Researcher: This site on a GrpB family protein from the Terrabacteria group mixes aromatic and aliphatic side chains with many charged ones. How does a binder cover the greasy parts without burying unpaired charges?

The target is: MPEFRPSDEGLDRAREILERERRRLAGVVDGELALTGASSLPGALTGGDVDLHLRVDASAYETTVSALRTLYDVVRPEIWTTTLATFGVEGEDVGIAVTPIGSEHERRFTGAWRRLASKPDLLEQYNHMKRMHQGGDEASSLAAKRSFFDRLYQR

The starting 66-residue minibinder is: MSSSSSEIRRRARLANVLGFGLAAFYEDELERAIREHGPDSPEAKRAKEKLERYEEAFRRLMEELR

This is the structural model for those sequences.
Amino acid sequence: MPEFRPSDEGLDRAREILERERRRLAGVVDGELALTGASSLPGALTGGDVDLHLRVDASAYETTVSALRTLYDVVRPEIWTTTLATFGVEGEDVGIAVTPIGSEHERRFTGAWRRLASKPDLLEQYNHMKRMHQGGDEASSLAAKRSFFDRLYQR
Amino acid sequence: MSSSSSEIRRRARLANVLGFGLAAFYEDELERAIREHGPDSPEAKRAKEKLERYEEAFRRLMEELR
């Protein structure tokens, strides 16, 4: 059963993972790799998985995706687009999403977490949603997370 | 080496981007395609197909997690 804890408790490990993957990608791709998701936001509840976001020039996107296929597991290729690819580190709860800089996907992906970082009431709503699904099934938790972010993007 | 079901669940959590604004993204892309090219355009049809693929992927992930 998932146990959610403040991201602050896992920050050292998340940063170590980020630096490890930065080193792995050095000389292979030219891009910006950063923490994203709950592990990137102090005070956000997380289940301990680490989410990484790789931002690359649009001209390098296809080459980058091809390179990452040789380094990482392909994750959910049925949802990929010309501006989104997703990967996982074998044997670990570490994910990598790849987007071209300037794409709408890149802006939404980074913007959602920046918005949560700047609005404490919104972060508390996110944490409340996580607490309401503590110990529940993973499907219900995922559905609630989708609803939260879908509403965040409503005008 | 646990069961493949345990590994599938681990991979499903790594793909949690499915729960992170993608429905809204595909809906906005469809609206834009309709506005710029018309509702019967190839662009609008392709955008609708992408949204439908996302919804099916999400439904299957929900089933896998139960």
């Amino acid at each position: 059963m998932p146990e959610f804890r403040p991201s602050d408790e896992g920050l050292d490990r998340a940063r170590e993972i980020l630096e490890r993957e930065r080193r792995r990608l050095a000389g292979v791709v030219d891009g910006e790799l950063a923490l994203t998701g709950a592990s990137s936001l102090p005070g956000a509840l997380t289940g301990g998985d680490v989410d990484l976001h790789l931002r690359v020039d649009a001209s390098a996107y296809e080459t980058t995706v091809s390179a990452l296929r040789t380094l990482y597991d392909v994750v959910r290729p049925e949802i990929w687009t010309t501006t989104l690819a997703t990967f996982g580190v074998e044997g670990e709860d570490v994910g990598i999403a790849v987007t071209p800089i300037g794409s709408e996907h890149e802006r939404r992906f980074t913007g959602a977490w920046r918005r949560l970082a700047s609005k404490p009431d919104l972060l508390e709503q996110y944490n409340h949603m996580k607490r309401m699904h503590q110990g529940g099934d993973e499907a219900s938790s995922l559905a609630a997370k989708r609803s939260f972010f879908d509403r965040l993007y409503q005008r | 080496m646990s069961s493949s079901s345990s590994e599938i669940r681990r991979r499903a959590r790594l793909a949690n981007v499915l729960g992170f604004g993608l429905a809204a993204f595909y809906e906005d892309e469809l609206e834009r395609a309709i506005r710029e090219h018309g509702p019967d355009s190839p662009e609008a049809k392709r955008a609708k197909e992408k949204l439908e693929r996302y919804e099916e992927a999400f439904r299957r992930l929900m089933e896998e997690l139960r």

Modeller: The structures here are computed rather than measured, so read every effect on binding as a prediction. Each variant is made from, and compared with, the incumbent, the best design so far.

Researcher: What comes of R11L in binder helix 1 with A15V in helix 2?

Modeller: The calculation strongly disfavors it. Binder R11 only grazes target V75, and A15 has no stable partner. With both more hydrophobic, the binder cannot be placed reliably, which those sparse contacts don't explain.

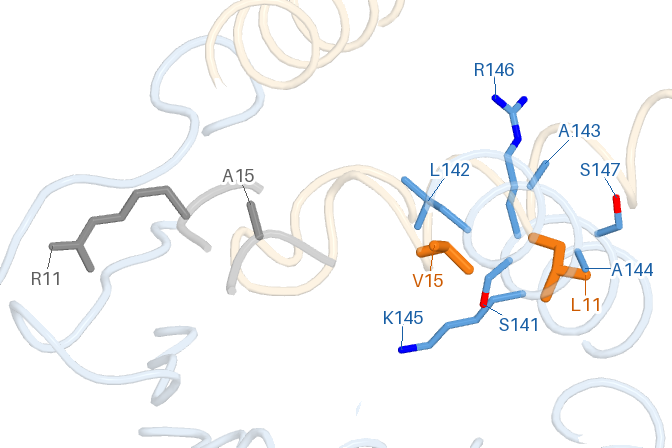
R11L and A15V overlaid on the earlier pose near target L142, K145 and R146, with old side chains gray, new ones orange and target residues blue. The close-ups each come from a single predicted structure, whose polar contacts are dashed; the text counts only contacts that most of the models share.

Researcher: And R13E, in the loop before helix 2, with L18F in that helix?

Modeller: This is expected to be a far weaker binder. R13 forms salt bridges with target D93 and E138, while L18 rests on target I79. The variant has no dependable pose. Glutamate may repel those acids, or phenylalanine may be too bulky.

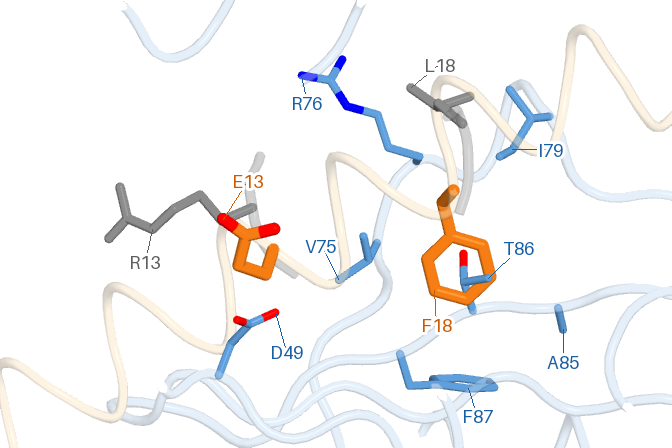
R13E and L18F overlaid on the earlier pose near target D49, R76 and I79.

Researcher: What about R11K with E29W in helix 3?

Modeller: It underperforms badly in silico, with no clear docking position. Lysine keeps the charge beside target V75, and binder E29 has no lasting contact to lose, so the cause is unclear.

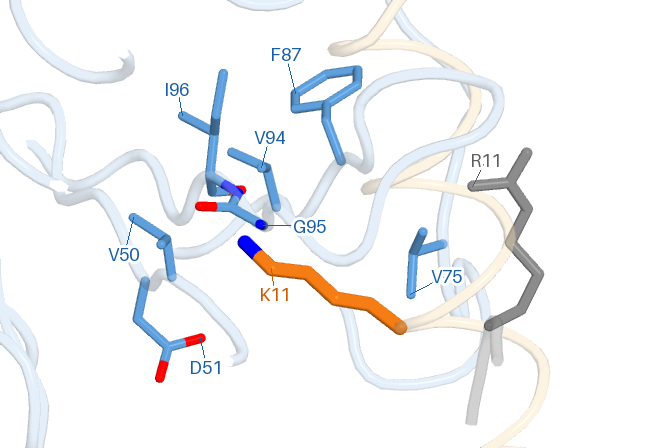
R11K overlaid on the earlier pose near target V75, F87 and V94.

Researcher: Suppose R13E comes with G21T, in the loop before helix 3?

Modeller: The model finds that less likely to bind, and its placement is uncertain. The charge reversal again removes the arginine that pairs with target acids. Threonine also adds bulk where binder G21 skims target F149, D150 and Y153. Either could contribute.

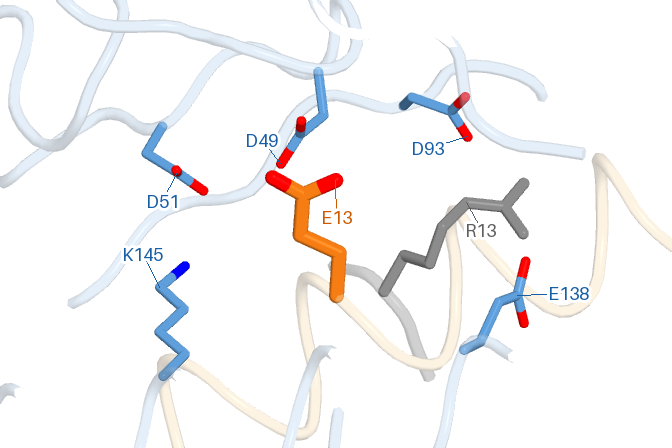
R13E overlaid on the earlier pose near target D49, D93 and E138.

Researcher: How does A57I in helix 4 fare?

Modeller: It is heavily disfavored by the calculation. Binder A57 lies against target E78, and the variant finds no convincing fit. A branched hydrocarbon plausibly crowds that acid where a methyl group fits.

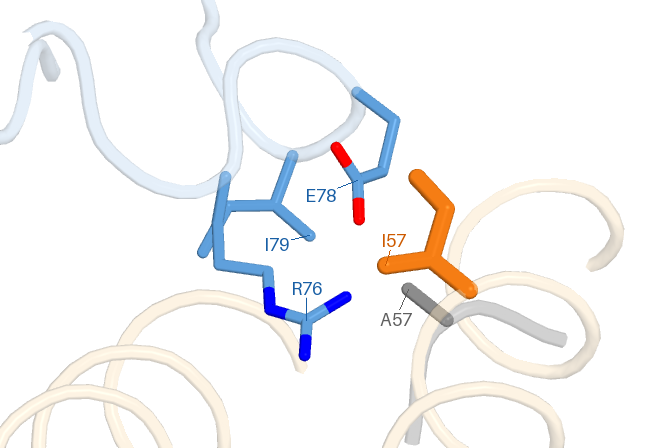
A57I overlaid on the earlier pose near target R76, E78 and I79.

Researcher: And L18A with E29K?

Modeller: Expect a much weaker binder, with no reliable pose. Alanine probably cannot cover target I79 as leucine does, though the charge reversal at binder position 29 may also matter.

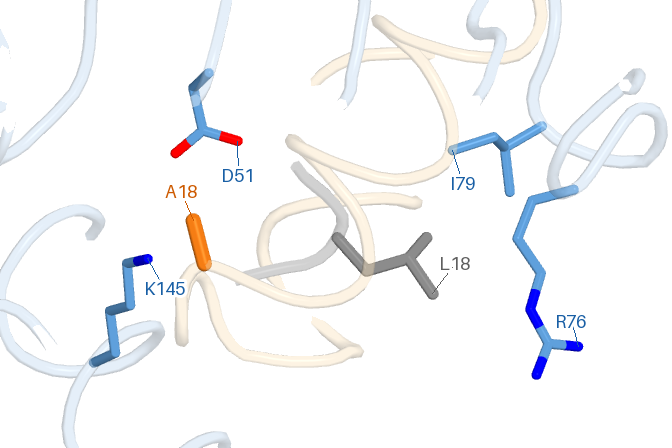
L18A overlaid on the earlier pose near target R76 and I79.

Researcher: What does L61Y in helix 4 do?

Modeller: By the model, it makes binding far less likely. Binder L61 meets target L142 in a hydrophobic contact, whereas the tyrosine variant has no trustworthy placement. Its rigid ring and hydroxyl may not fit there.

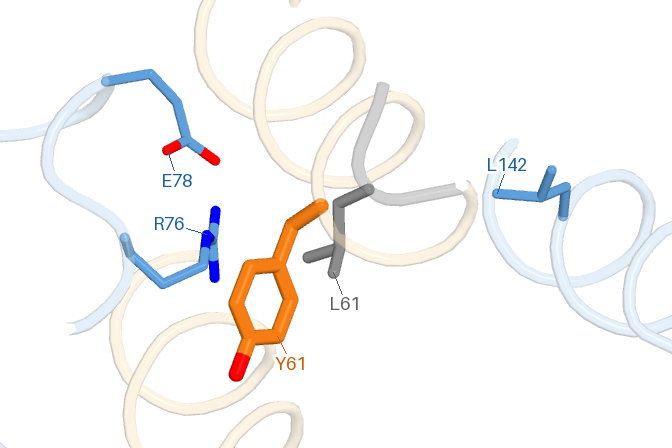
L61Y with target R76, E78 and L142.

Researcher: And F58I, on the same helix?

Modeller: It underperforms in silico, so the starting design remains the incumbent. Binder F58 lies against target L142 and R146, and a flat ring suits both leucine and arginine. Isoleucine presumably covers them less well, though its pose is too uncertain to tell.

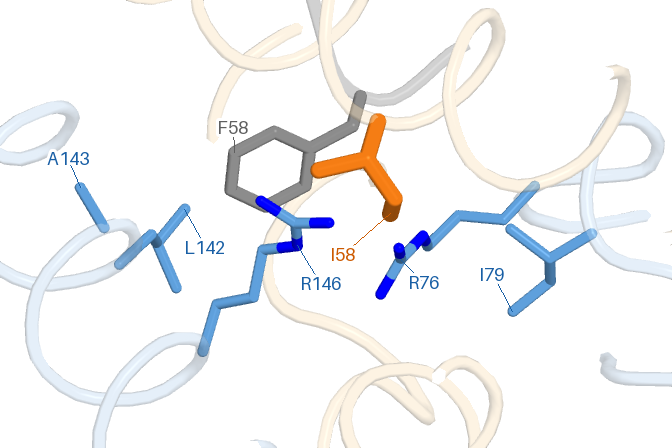
F58I with target L142, A143 and R146.

Researcher: What about A24P, near the start of helix 3?

Modeller: The calculation favors it, and it becomes the incumbent. Alanine touches target Y153; proline keeps that contact and adds target D150. Proline is often comfortable in a helix's first turn, so it may steady the backbone while extending the packing.

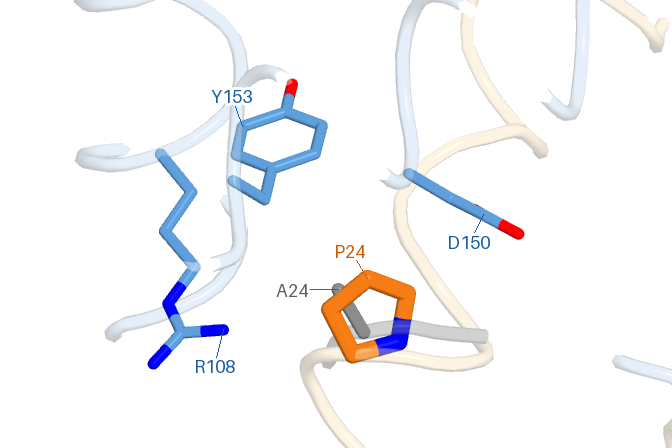
A24P with target R108, D150 and Y153.

Researcher: How about R13A with Y54V in helix 4?

Modeller: That is expected to be a weaker binder. A13 touches target D49 but gives up the salt bridges to D93 and E138. Binder Y54 leans on target R146, whereas valine only brushes target I79. Binder L14 also loses target V94. Either truncation could be responsible.

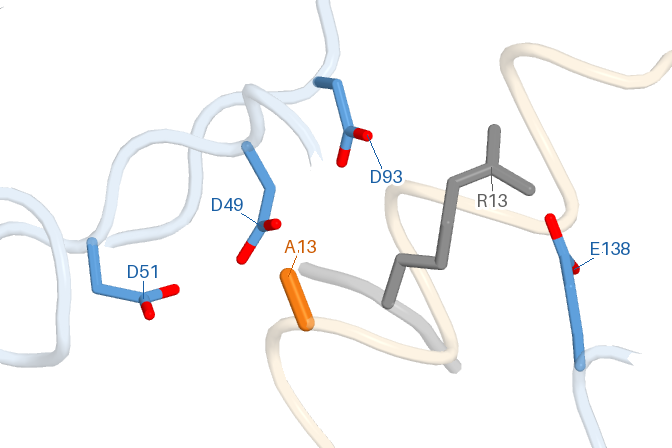
R13A with target D49, D93 and E138.

Researcher: And A23E in helix 3?

Modeller: It underperforms severely in silico, leaving no clear pose. Binder A23 lightly touches target R146 and D150. Glutamate could in principle pair with the arginine, but crowding or repulsion from the aspartate may dominate.

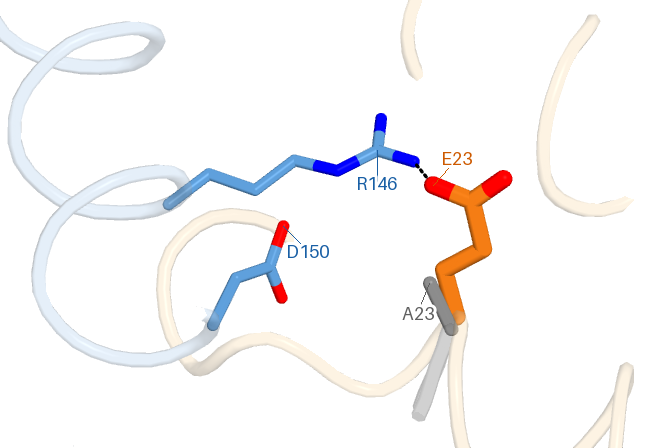
A23E with target R146 and D150.

Researcher: What happens with F25L in helix 3 plus L61A?

Modeller: The pair outperforms the incumbent in silico, and both mutations carry forward. Binder F25 contacts target E104, while leucine also reaches H105 and R108. A61 only grazes target R76 and L142, which L61 presses against. Elsewhere, binder N16 gains a hydrogen bond to target D49, L18 gains target R76, and Y26 replaces L22 against target H105. Smaller side chains may let the binder settle differently, but neither can be credited alone.

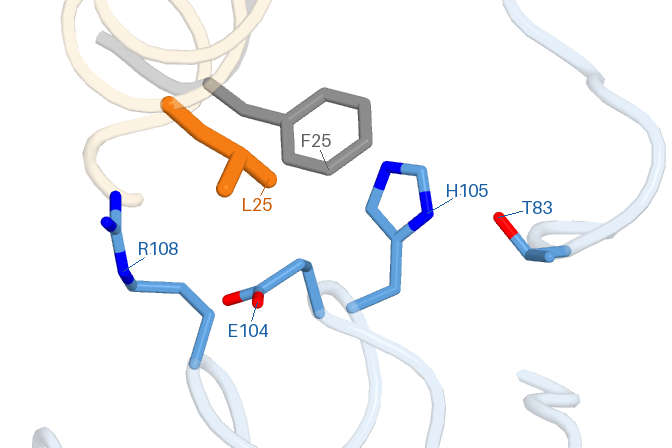
F25L with target E104, H105 and R108.

Researcher: What about P24Y?

Modeller: It is strongly disfavored by the calculation. Tyrosine contacts target R108, Y153 and Q154 and hydrogen-bonds to the Y153 backbone, but loses proline's contact with D150. Binder L18 also loses target R76, and binder E7 approaches the like charge of target D73. Proline's backbone constraint may matter more than added contacts.

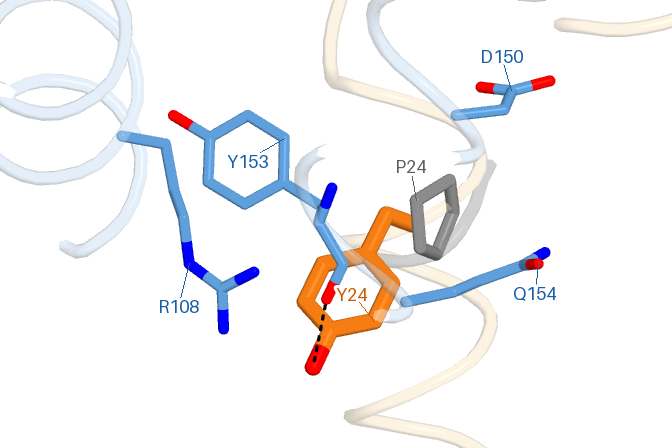
P24Y with target R108, D150, Y153 and Q154.

Researcher: And G19A in helix 2 with F20M in the following loop?

Modeller: This variant is more likely to bind, by the model, and takes over as incumbent. Glycine's glancing contacts become alanine's packing against target K145 and R146, and alanine may also stabilize the helix. Flexible methionine keeps target F109, W113 and F149 while losing A112. Binder R9 takes over the salt bridge to target D93, R13 shifts to target D73 and G88, and R10 loses hydrogen bonds to the target backbone at V89 and E92. The mutations' shares cannot be separated.

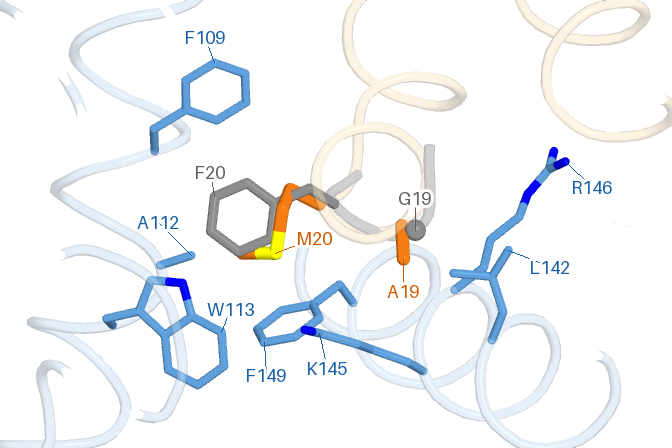
G19A and F20M with target F109, W113, K145, R146 and F149.

Researcher: What of S5P in helix 1 with D28F in helix 3?

Modeller: Predicted binding is about unchanged, so the incumbent stays. Proline loses serine's hydrogen bond to the backbone of target M1, and binder position 28 has no stable partner either way. Binder L25 picks up target R108, a contact that varies between models, while R9 loses its bridge to target D93.

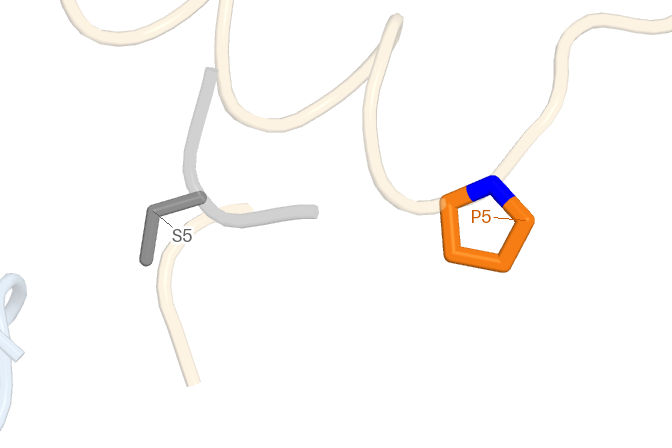
S5P with the old binder overlaid on the new pose and no target residue close enough to draw.

Researcher: And L18I with L65F in helix 4?

Modeller: It performs about equally in silico and is not kept. I18 holds target I79 but loses R76, while F65 meets target E138, A139 and L142 just as leucine does. Binder A15 gains target R76 and T86, and N16 gains target D51. That may offset R9 losing its bridge to target D93 and R13 losing target D73 and G88.

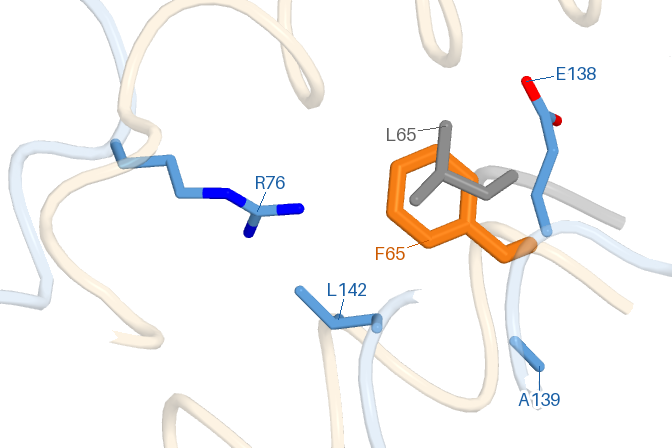
L65F with target E138, A139 and L142.

Researcher: Which design comes out best overall?

Modeller: The one carrying G19A, F20M, A24P, F25L and L61A. It is expected to be a far stronger binder than the start, and its interface is modelled with confidence.

Its sequence is: MSSSSSEIRRRARLANVLAMGLAPLYEDELERAIREHGPDSPEAKRAKEKLERYEEAFRRAMEELR

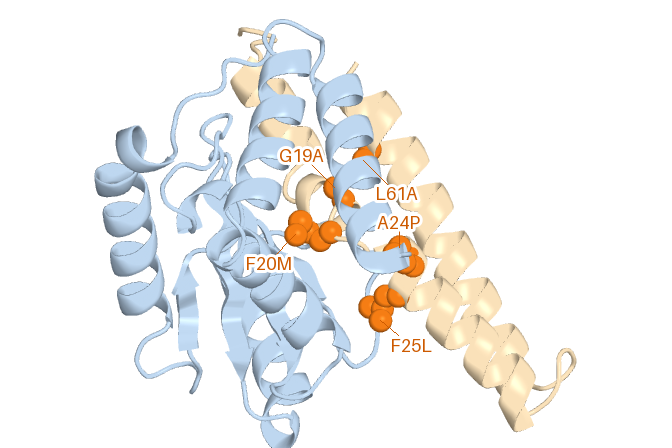
The final complex, with the target pale blue, the binder pale orange and side chains that differ from the start as orange spheres.

Researcher: So what does this target want from a binder?

Modeller: The predictions favor closely fitted hydrophobic contacts supported by complementary charges. Binder V17, M20 and L22 cover the aromatic patch around target F109, L18 covers target I79, and F58, M62 and L65 gather around target L142. Binder R9 and R13 pair with target acids, E55 and E64 pair with target R146 and R76, and N16 hydrogen-bonds to target D49, D51 and K145.

On the binder, single mutations support proline at 24, a small residue at 57 and an aromatic ring at 58. Alanine at 19 with methionine at 20, and leucine at 25 with alanine at 61, are favored as pairs. The predictions argue against glutamate at 23, tyrosine at 24 or 61, and isoleucine at 57 or 58. They also lean toward keeping arginine at 13 and a branched aliphatic residue at 18, though that evidence comes only from paired mutations.